# Designing a nanobody against a CipC-like protein

The target was the CipC-like antibiotic response protein from leotiomyceta, possibly a single domain of it.

Target sequence: MFGWDDAQQSHQEVYGQGGYDNQAKFSHELIGGAAAFEGMKLFEDRQRSEGKPVSHQFAKELLAGFVGGEVDKLAETKGMDAWDAEQAKRKGKQQAENMYDQHYDGMDQYNPNQRDQPNFNY

Starting nanobody, numbered sequentially along the chain: QVQLAESGGGLVQPGGSLRLSCSASGGFDGIFLMGWYRQAPGKQRELVASILLLLGGPTNYADSVKGRFTISRDNVEKRVYLEMNNLKPEDTAVYYCNAIKGVLEYWGQGTQVTVSS

A model of the two together, with the target as the first chain:
């Protein structure tokens, strides 16, 4: 089960400067992991700006929405067909949920006032 | 690009009701979150209610409107509604429809709600 370190590595490989541009080397895990990292960042930026608690269900479904959106963006730029994009979404959403569960372990709900956001810098 | 169109604002007495409506150009295609924010003069914009358009469709409400406001969706008409009951003077604001499609957030032009005797 993939976690934060895997997502960061995937994100660096997909978005990194001077990056890999060979279309024959994408995988659903690579695209999914990169999208999970970026989707988590988009989720945290938005929810920290709101500053209010939400249920874990609401948080996870919103996170999944951002991950799906990021996969769609990558699919367009990388020339992925709909089936490959859907597989990457499934992988990315699961990885993002694992990352969420790892970071927010022990909380009754998502509460930006009681836990610092994950570290997105690498 | 998504264009959001709000309707249903107006003047109402305290205790009254209004129903706001929002439509998105192109329907719900790719939109996974819609909601309502409000901004009173001199105040920061605040979330009122939101609804996820994927999966089970969970909702989220500001504490100040829980039990009085209901957000809902109509998949046939491709609209999101905010039913506002038991309105109070502090609910007076411009109400903005909001949507997220992909990784981008979109806003409507706003509709004025005024609760006054």
């Amino acid at each position: 089960m993939f976690g934060w370190d895997d997502a960061q590595q995937s994100h660096q490989e997909v978005y990194g400067q001077g990056g890999y541009d060979n279309q024959a080397k994408f995988s659903h895990e690579l695209i999914g992991g990169a999208a999970a990292f970026e989707g988590m960042k988009l989720f945290e930026d938005r929810q920290r700006s709101e500053g209010k608690p939400v249920s874990h269900q609401f948080a996870k479904e919103l996170l999944a929405g951002f991950v799906g959106g990021e996969v769609d963006k990558l699919a367009e730029t990388k020339g992925m067909d709909a089936w490959d994009a859907e597989q990457a979404k499934r992988k990315g959403k699961q990885q993002a949920e694992n990352m969420y569960d790892q970071h927010y372990d022990g909380m009754d709900q998502y509460n930006p006032n009681q836990r610092d956001q994950p570290n997105f810098n690498y | 690009q998504v264009q959001l169109a709000e309707s249903g604002g107006g003047l109402v007495q305290p205790g009254g009701s209004l129903r706001l409506s929002c439509s998105a150009s192109g329907g719900f295609d790719g939109i996974f979150l819609m909601g309502w924010y409000r901004q009173a003069p001199g105040k920061q914009r605040e979330l009122v209610a939101s609804i996820l358009l994927l999966l089970g469709g969970p909702t989220n409400y500001a504490d100040s409107v829980k039990g009085r406001f209901t957000i809902s969706r109509d998949n046939v008409e491709k609209r999101v509604y905010l039913e506002m009951n038991n309105l109070k003077p502090e609910d007076t604001a411009v109400y903005y429809c909001n949507a997220i499609k992909g990784v981008l957030e979109y806003w409507g032009q706003g509709t004025q709600v005024t609760v006054s005797s």

All structures and changes in binding described here were predicted, not measured.

## 1. L55Y

The CDR2 swap L55Y was predicted to be neutral. Leucine lay against the target's E61, and tyrosine kept that contact while adding a hydrogen bond to the target's K93. The extra bond brought no evident benefit, and the starting design remained the running best.

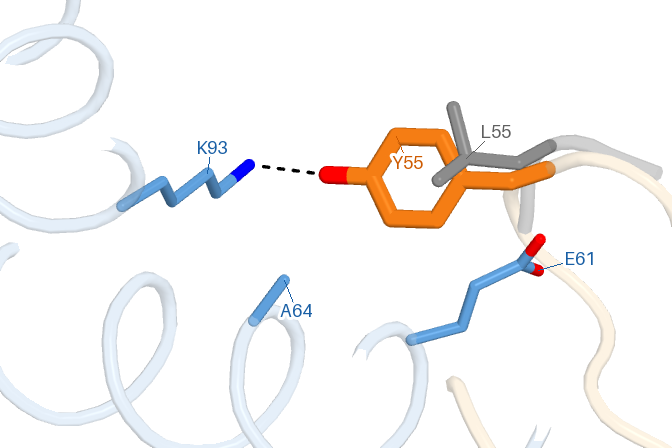
L55Y near target E61 and K93, with the old side chain gray, the new one orange and target residues blue. The close-ups each come from a single predicted structure, whose polar contacts are dashed; the text counts only contacts that most of the models share.

## 2. T59E

T59E, also in CDR2, left predicted affinity about the same and was not kept. Both threonine and glutamate only grazed the target's F58, so the new charge apparently had little to act on.

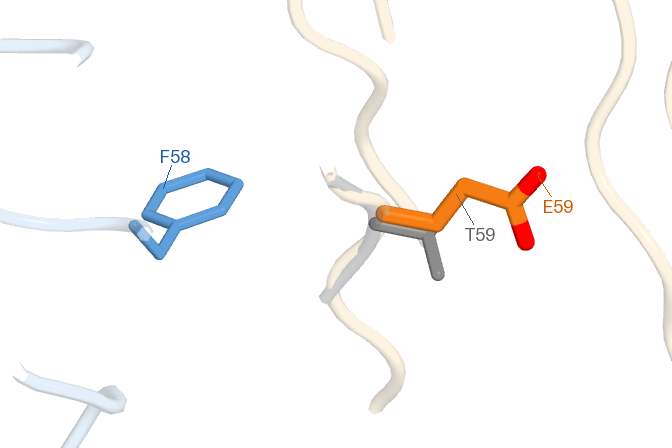
T59E beside target F58.

## 3. P58Y

With P58Y in CDR2, the model showed no appreciable change in binding, and proline stayed. Tyrosine preserved proline's contacts with target F58 and E61 and reached Q57. Binder L33 and L54 gained contacts with target F58 and E61, respectively, while binder V103 lost target E70.

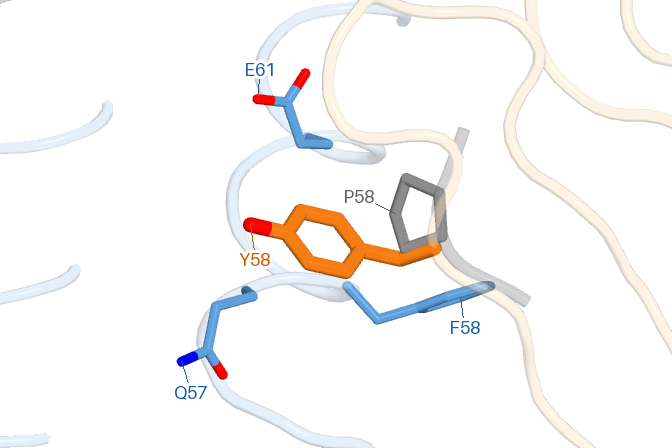
P58Y with target Q57, F58 and E61.

## 4. I100E

The CDR3 mutant I100E was a far poorer predicted binder and was discarded. Isoleucine had rested against target R46 and F66, whereas the mutant could not be placed reliably on the target. Despite the nearby arginine, a carboxylate probably suited this partly nonpolar site badly.

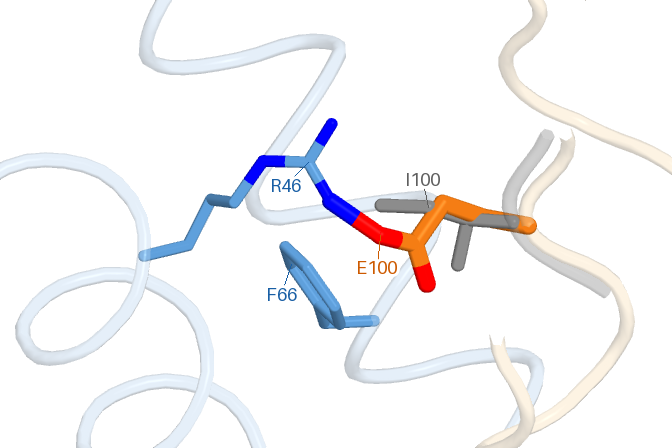
I100E with target R46 and F66.

## 5. G56S and P58L

Together, the CDR2 swaps G56S and P58L increased predicted affinity, giving a new running best. Glycine had only brushed target E61, but serine hydrogen-bonded to it through both backbone and side chain. Leucine kept proline's contact with target F58 and exchanged E61 for Q57, while binder L33 gained target L62. Neither swap could be credited alone.

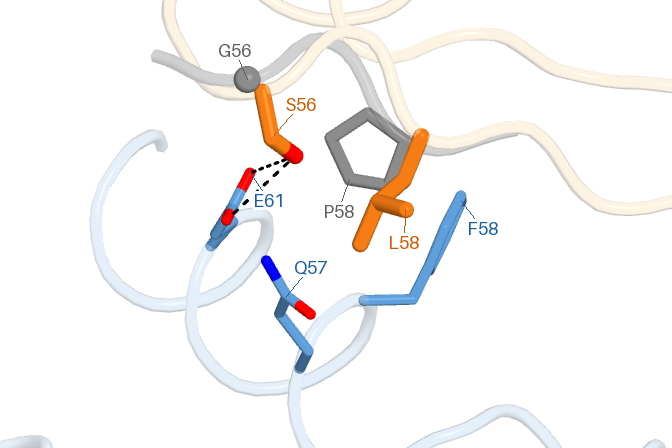
G56S and P58L with target Q57, F58 and E61.

## 6. L55Y

On this new background, L55Y made little difference to predicted binding and was set aside. Tyrosine again retained leucine's contact with target E61 and hydrogen-bonded to K93. That bond may have been worth little because water competes well for a surface lysine.

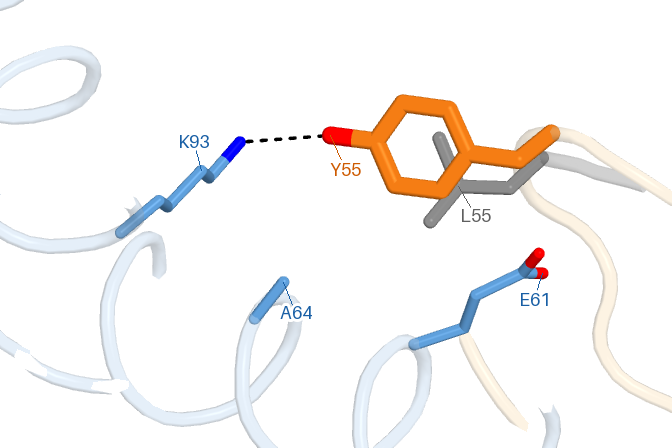
L55Y with target E61, A64 and K93.

## 7. L58Y

L58Y was predicted to be deleterious, so leucine was retained. Tyrosine added target E61 to leucine's contacts with Q57 and F58, but binder L55 lost its contact with E61, and binder S56 its backbone hydrogen bond to it. The ring, tolerated earlier alongside G56, may have crowded the altered loop.

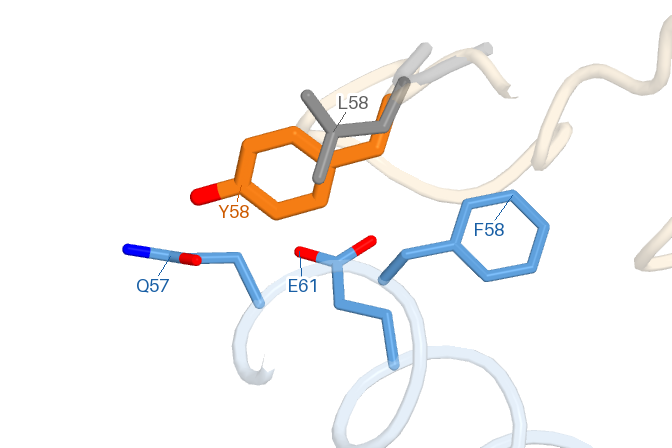
L58Y with target Q57, F58 and E61.

## 8. L33Y

The CDR1 swap L33Y produced a predicted gain and was carried forward. Leucine had touched only target L62, whereas tyrosine spanned R46, F58 and L62. Framework residue L47 of the binder also met target E50. An aromatic ring can lie against both hydrophobic side chains and arginine, which plausibly suited this mixed surface.

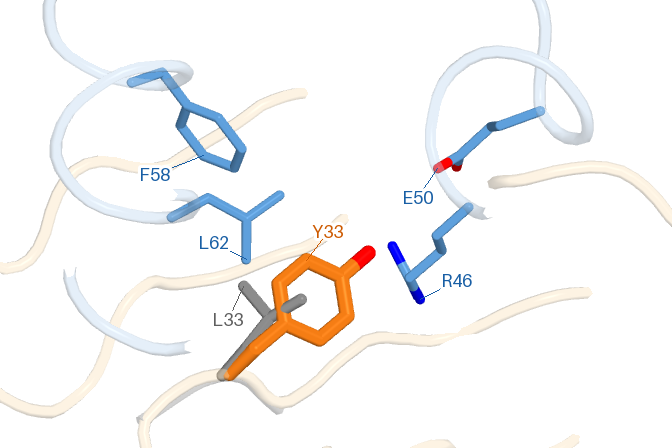
L33Y with target R46, E50, F58 and L62.

## 9. V103T

V103T in CDR3 made a better predicted binder, which became the running best. Threonine kept valine's contacts with target L42, G69 and E70 and added K73. It is shaped like valine but carries a hydroxyl, which may have been more comfortable beside the charged E70 and K73, although no hydrogen bond was seen.

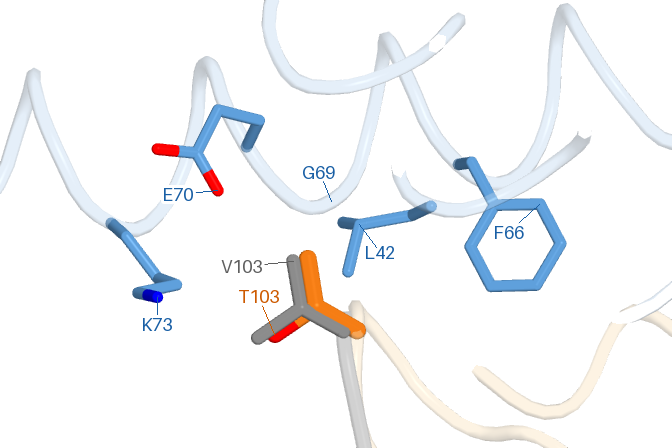
V103T with target L42, F66, G69, E70 and K73.

## 10. N98D and I100V

Predicted affinity decreased when N98D and I100V were combined in CDR3, and neither was kept. Aspartate turned asparagine's hydrogen bond with target R46 into a salt bridge, and binder Y33 gained a hydrogen bond to the same arginine. The shorter valine still touched target F66 but no longer R46. Either the lost packing or the cost of burying a charge could have been responsible.

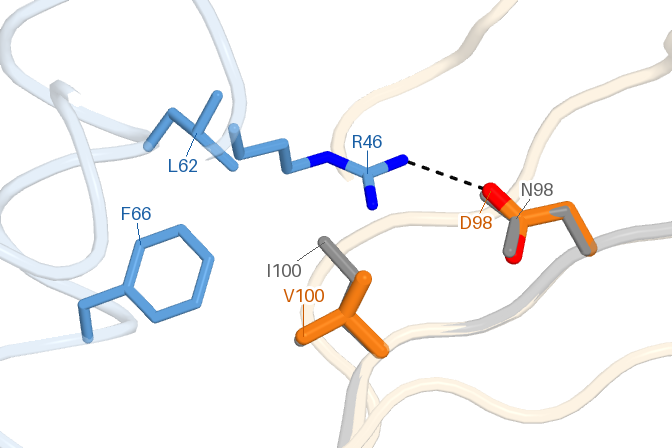
N98D and I100V with target R46, L62 and F66.

## 11. S56Y

By the model, S56Y was about as likely to bind as the running best, which kept its serine. The hydrogen bond to target E61 gave way to glancing contacts with Q57 and E61. That bond therefore seemed dispensable in this design.

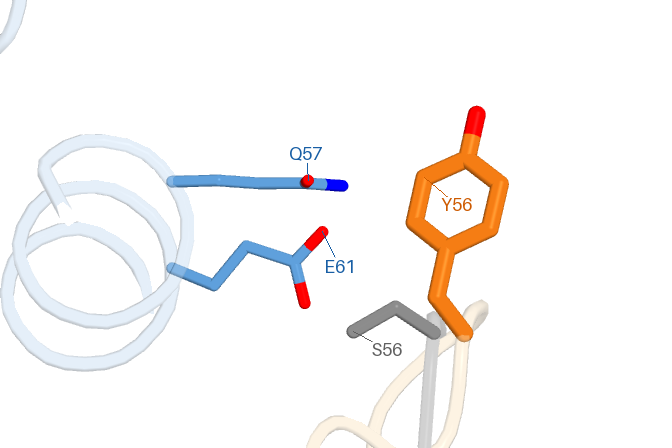
S56Y with target Q57 and E61.

## 12. E105D

Shortening a CDR3 side chain with E105D had a neutral predicted effect, and glutamate stayed. Both acids lay against target R46 and formed a salt bridge with it, suggesting that either length would serve. Binder L47 lost its contact with target E50 at no apparent cost.

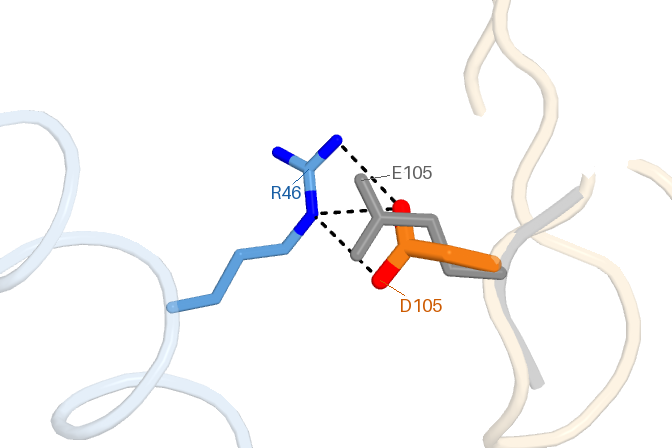
E105D with target R46.

## 13. G102S

G102S in CDR3 gave neither a predicted gain nor a loss and was not adopted. Glycine skimmed target G65, F66 and G69, and serine added only a faint contact with K73. There appeared to be room for a small side chain, but little for it to grip.

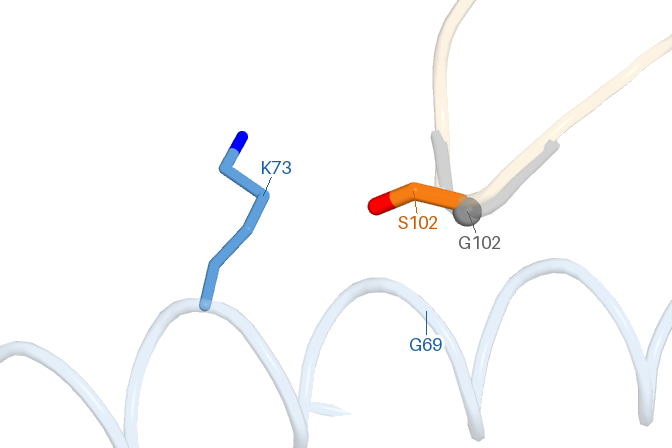
G102S near target G69 and K73.

## 14. Y33N

The Y33N mutant was less likely to bind, by the model, so tyrosine remained. Asparagine touched target L62 but gave up R46 and F58, and binder L47 lost target E50. Like the original leucine, asparagine seemed too small to span this patch.

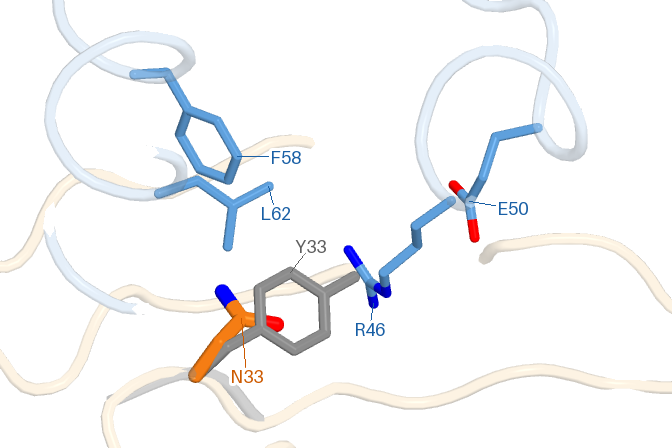
Y33N with target R46, E50, F58 and L62.

## 15. L58I

Predicted affinity held steady with L58I, leaving the running best unchanged. Isoleucine met target Q57 and F58 just as leucine had, and binder Y33 gained a hydrogen bond to target R46. The two aliphatic isomers appeared interchangeable here.

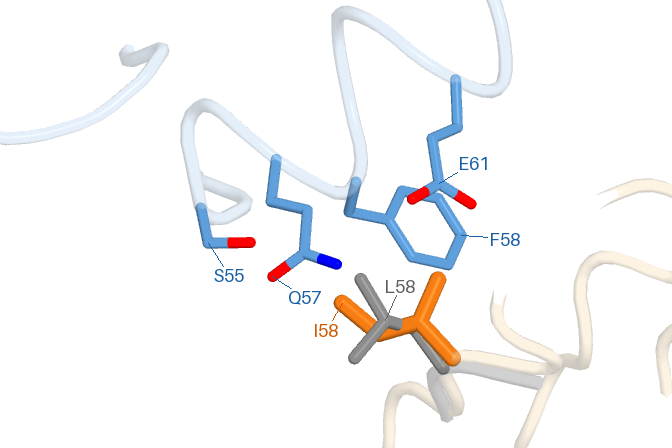
L58I with target Q57, F58 and E61.

## 16. L55F

L55F was neutral in the predictions and was not retained. Leucine by now made only slight contact with target E61, and phenylalanine sat more closely against it. As with tyrosine, a larger side chain offered no advantage, suggesting a peripheral position.

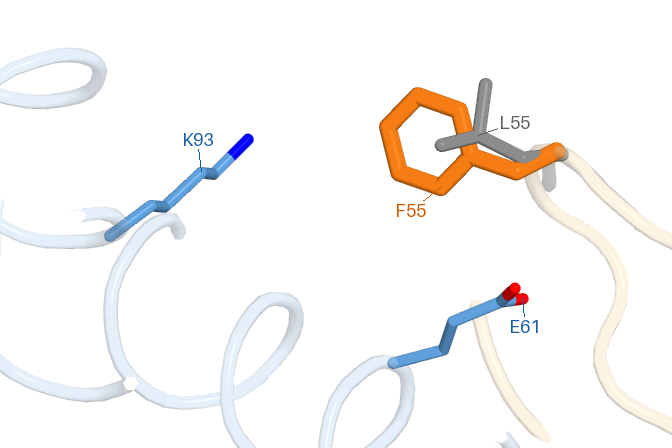
L55F near target E61 and K93.

## 17. I100R

I100R brought a predicted loss and was dropped. Arginine kept isoleucine's contact with target R46, hydrogen-bonded to Q47 and formed a salt bridge with E50, but left F66. Binder Y37 and N98 lost their hydrogen bonds to target R46, and binder Y33 its contact with it. The new bonds probably could not repay this disruption, and with glutamate also disfavored, the site appeared to prefer a hydrophobic residue.

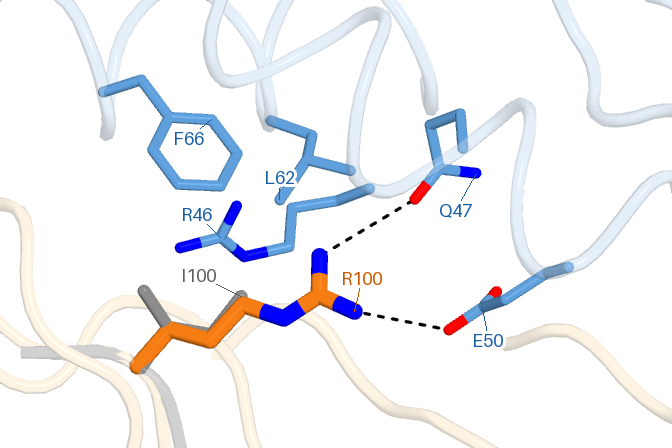
I100R with target R46, Q47, E50, L62 and F66.

## 18. F32L

The CDR1 mutant F32L was a poorer predicted binder, and phenylalanine was kept. Its ring had covered target L62, G65 and F66, whereas leucine reached only L62 and G65. Glycine leaves a flat spot on a helix, and the ring probably filled it while reaching the neighboring aromatic side chain.

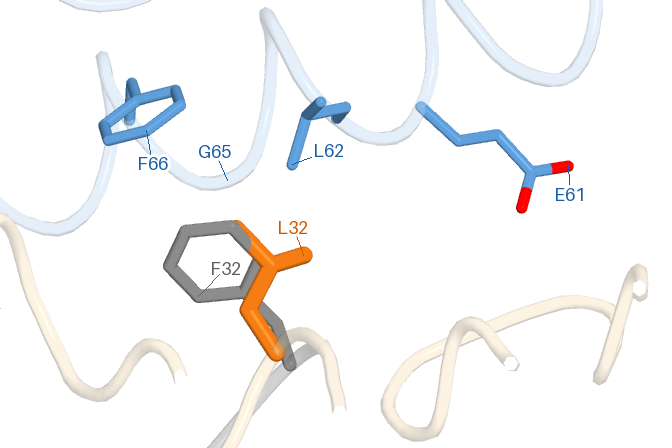
F32L with target E61, L62, G65 and F66.

## The final design

The best design overall carried L33Y, G56S, P58L and V103T. It was a far better predicted binder than the starting nanobody, and its interface was modelled with confidence.

Final sequence: QVQLAESGGGLVQPGGSLRLSCSASGGFDGIFYMGWYRQAPGKQRELVASILLLLSGLTNYADSVKGRFTISRDNVEKRVYLEMNNLKPEDTAVYYCNAIKGTLEYWGQGTQVTVSS

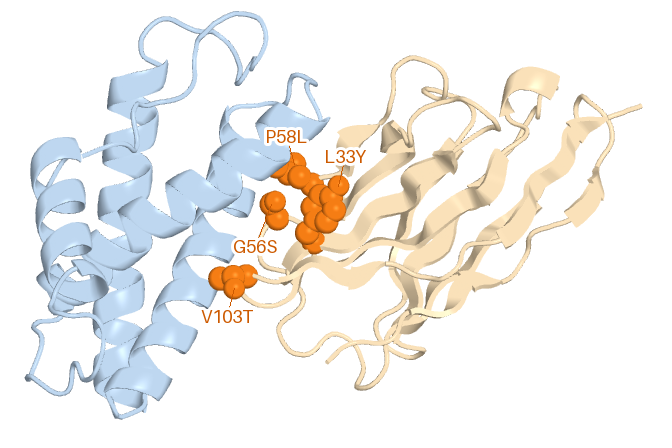
The final complex, with the target pale blue, the binder pale orange and the side chains that differ from the start shown as orange spheres.

## What the target wants from a binder

The predictions favored covering the target's helical patch of F58, L62, G65 and F66 with aromatic side chains at binder positions 32 and 33 and isoleucine at 100. Binder L52 and N60 added contacts around target F58 but were never varied.

Beside this patch, target R46 took hydrogen bonds from binder Y37 and N98 and a salt bridge from position 105, where either acid served. Binder Y37 also bonded to target E50. Threonine was preferred to valine at binder position 103, near target E70 and K73. Leucine or isoleucine suited binder position 58 alongside S56, while positions 55, 56, 59 and 102 tolerated the swaps tried in the predictions without benefiting from any one alone.

The predictions argued against either charge at binder position 100, smaller side chains at 32 or 33, tyrosine at 58 alongside S56, and N98D combined with I100V. They favored preserving hydrophobic packing and the network around target R46 over simply adding polar bonds.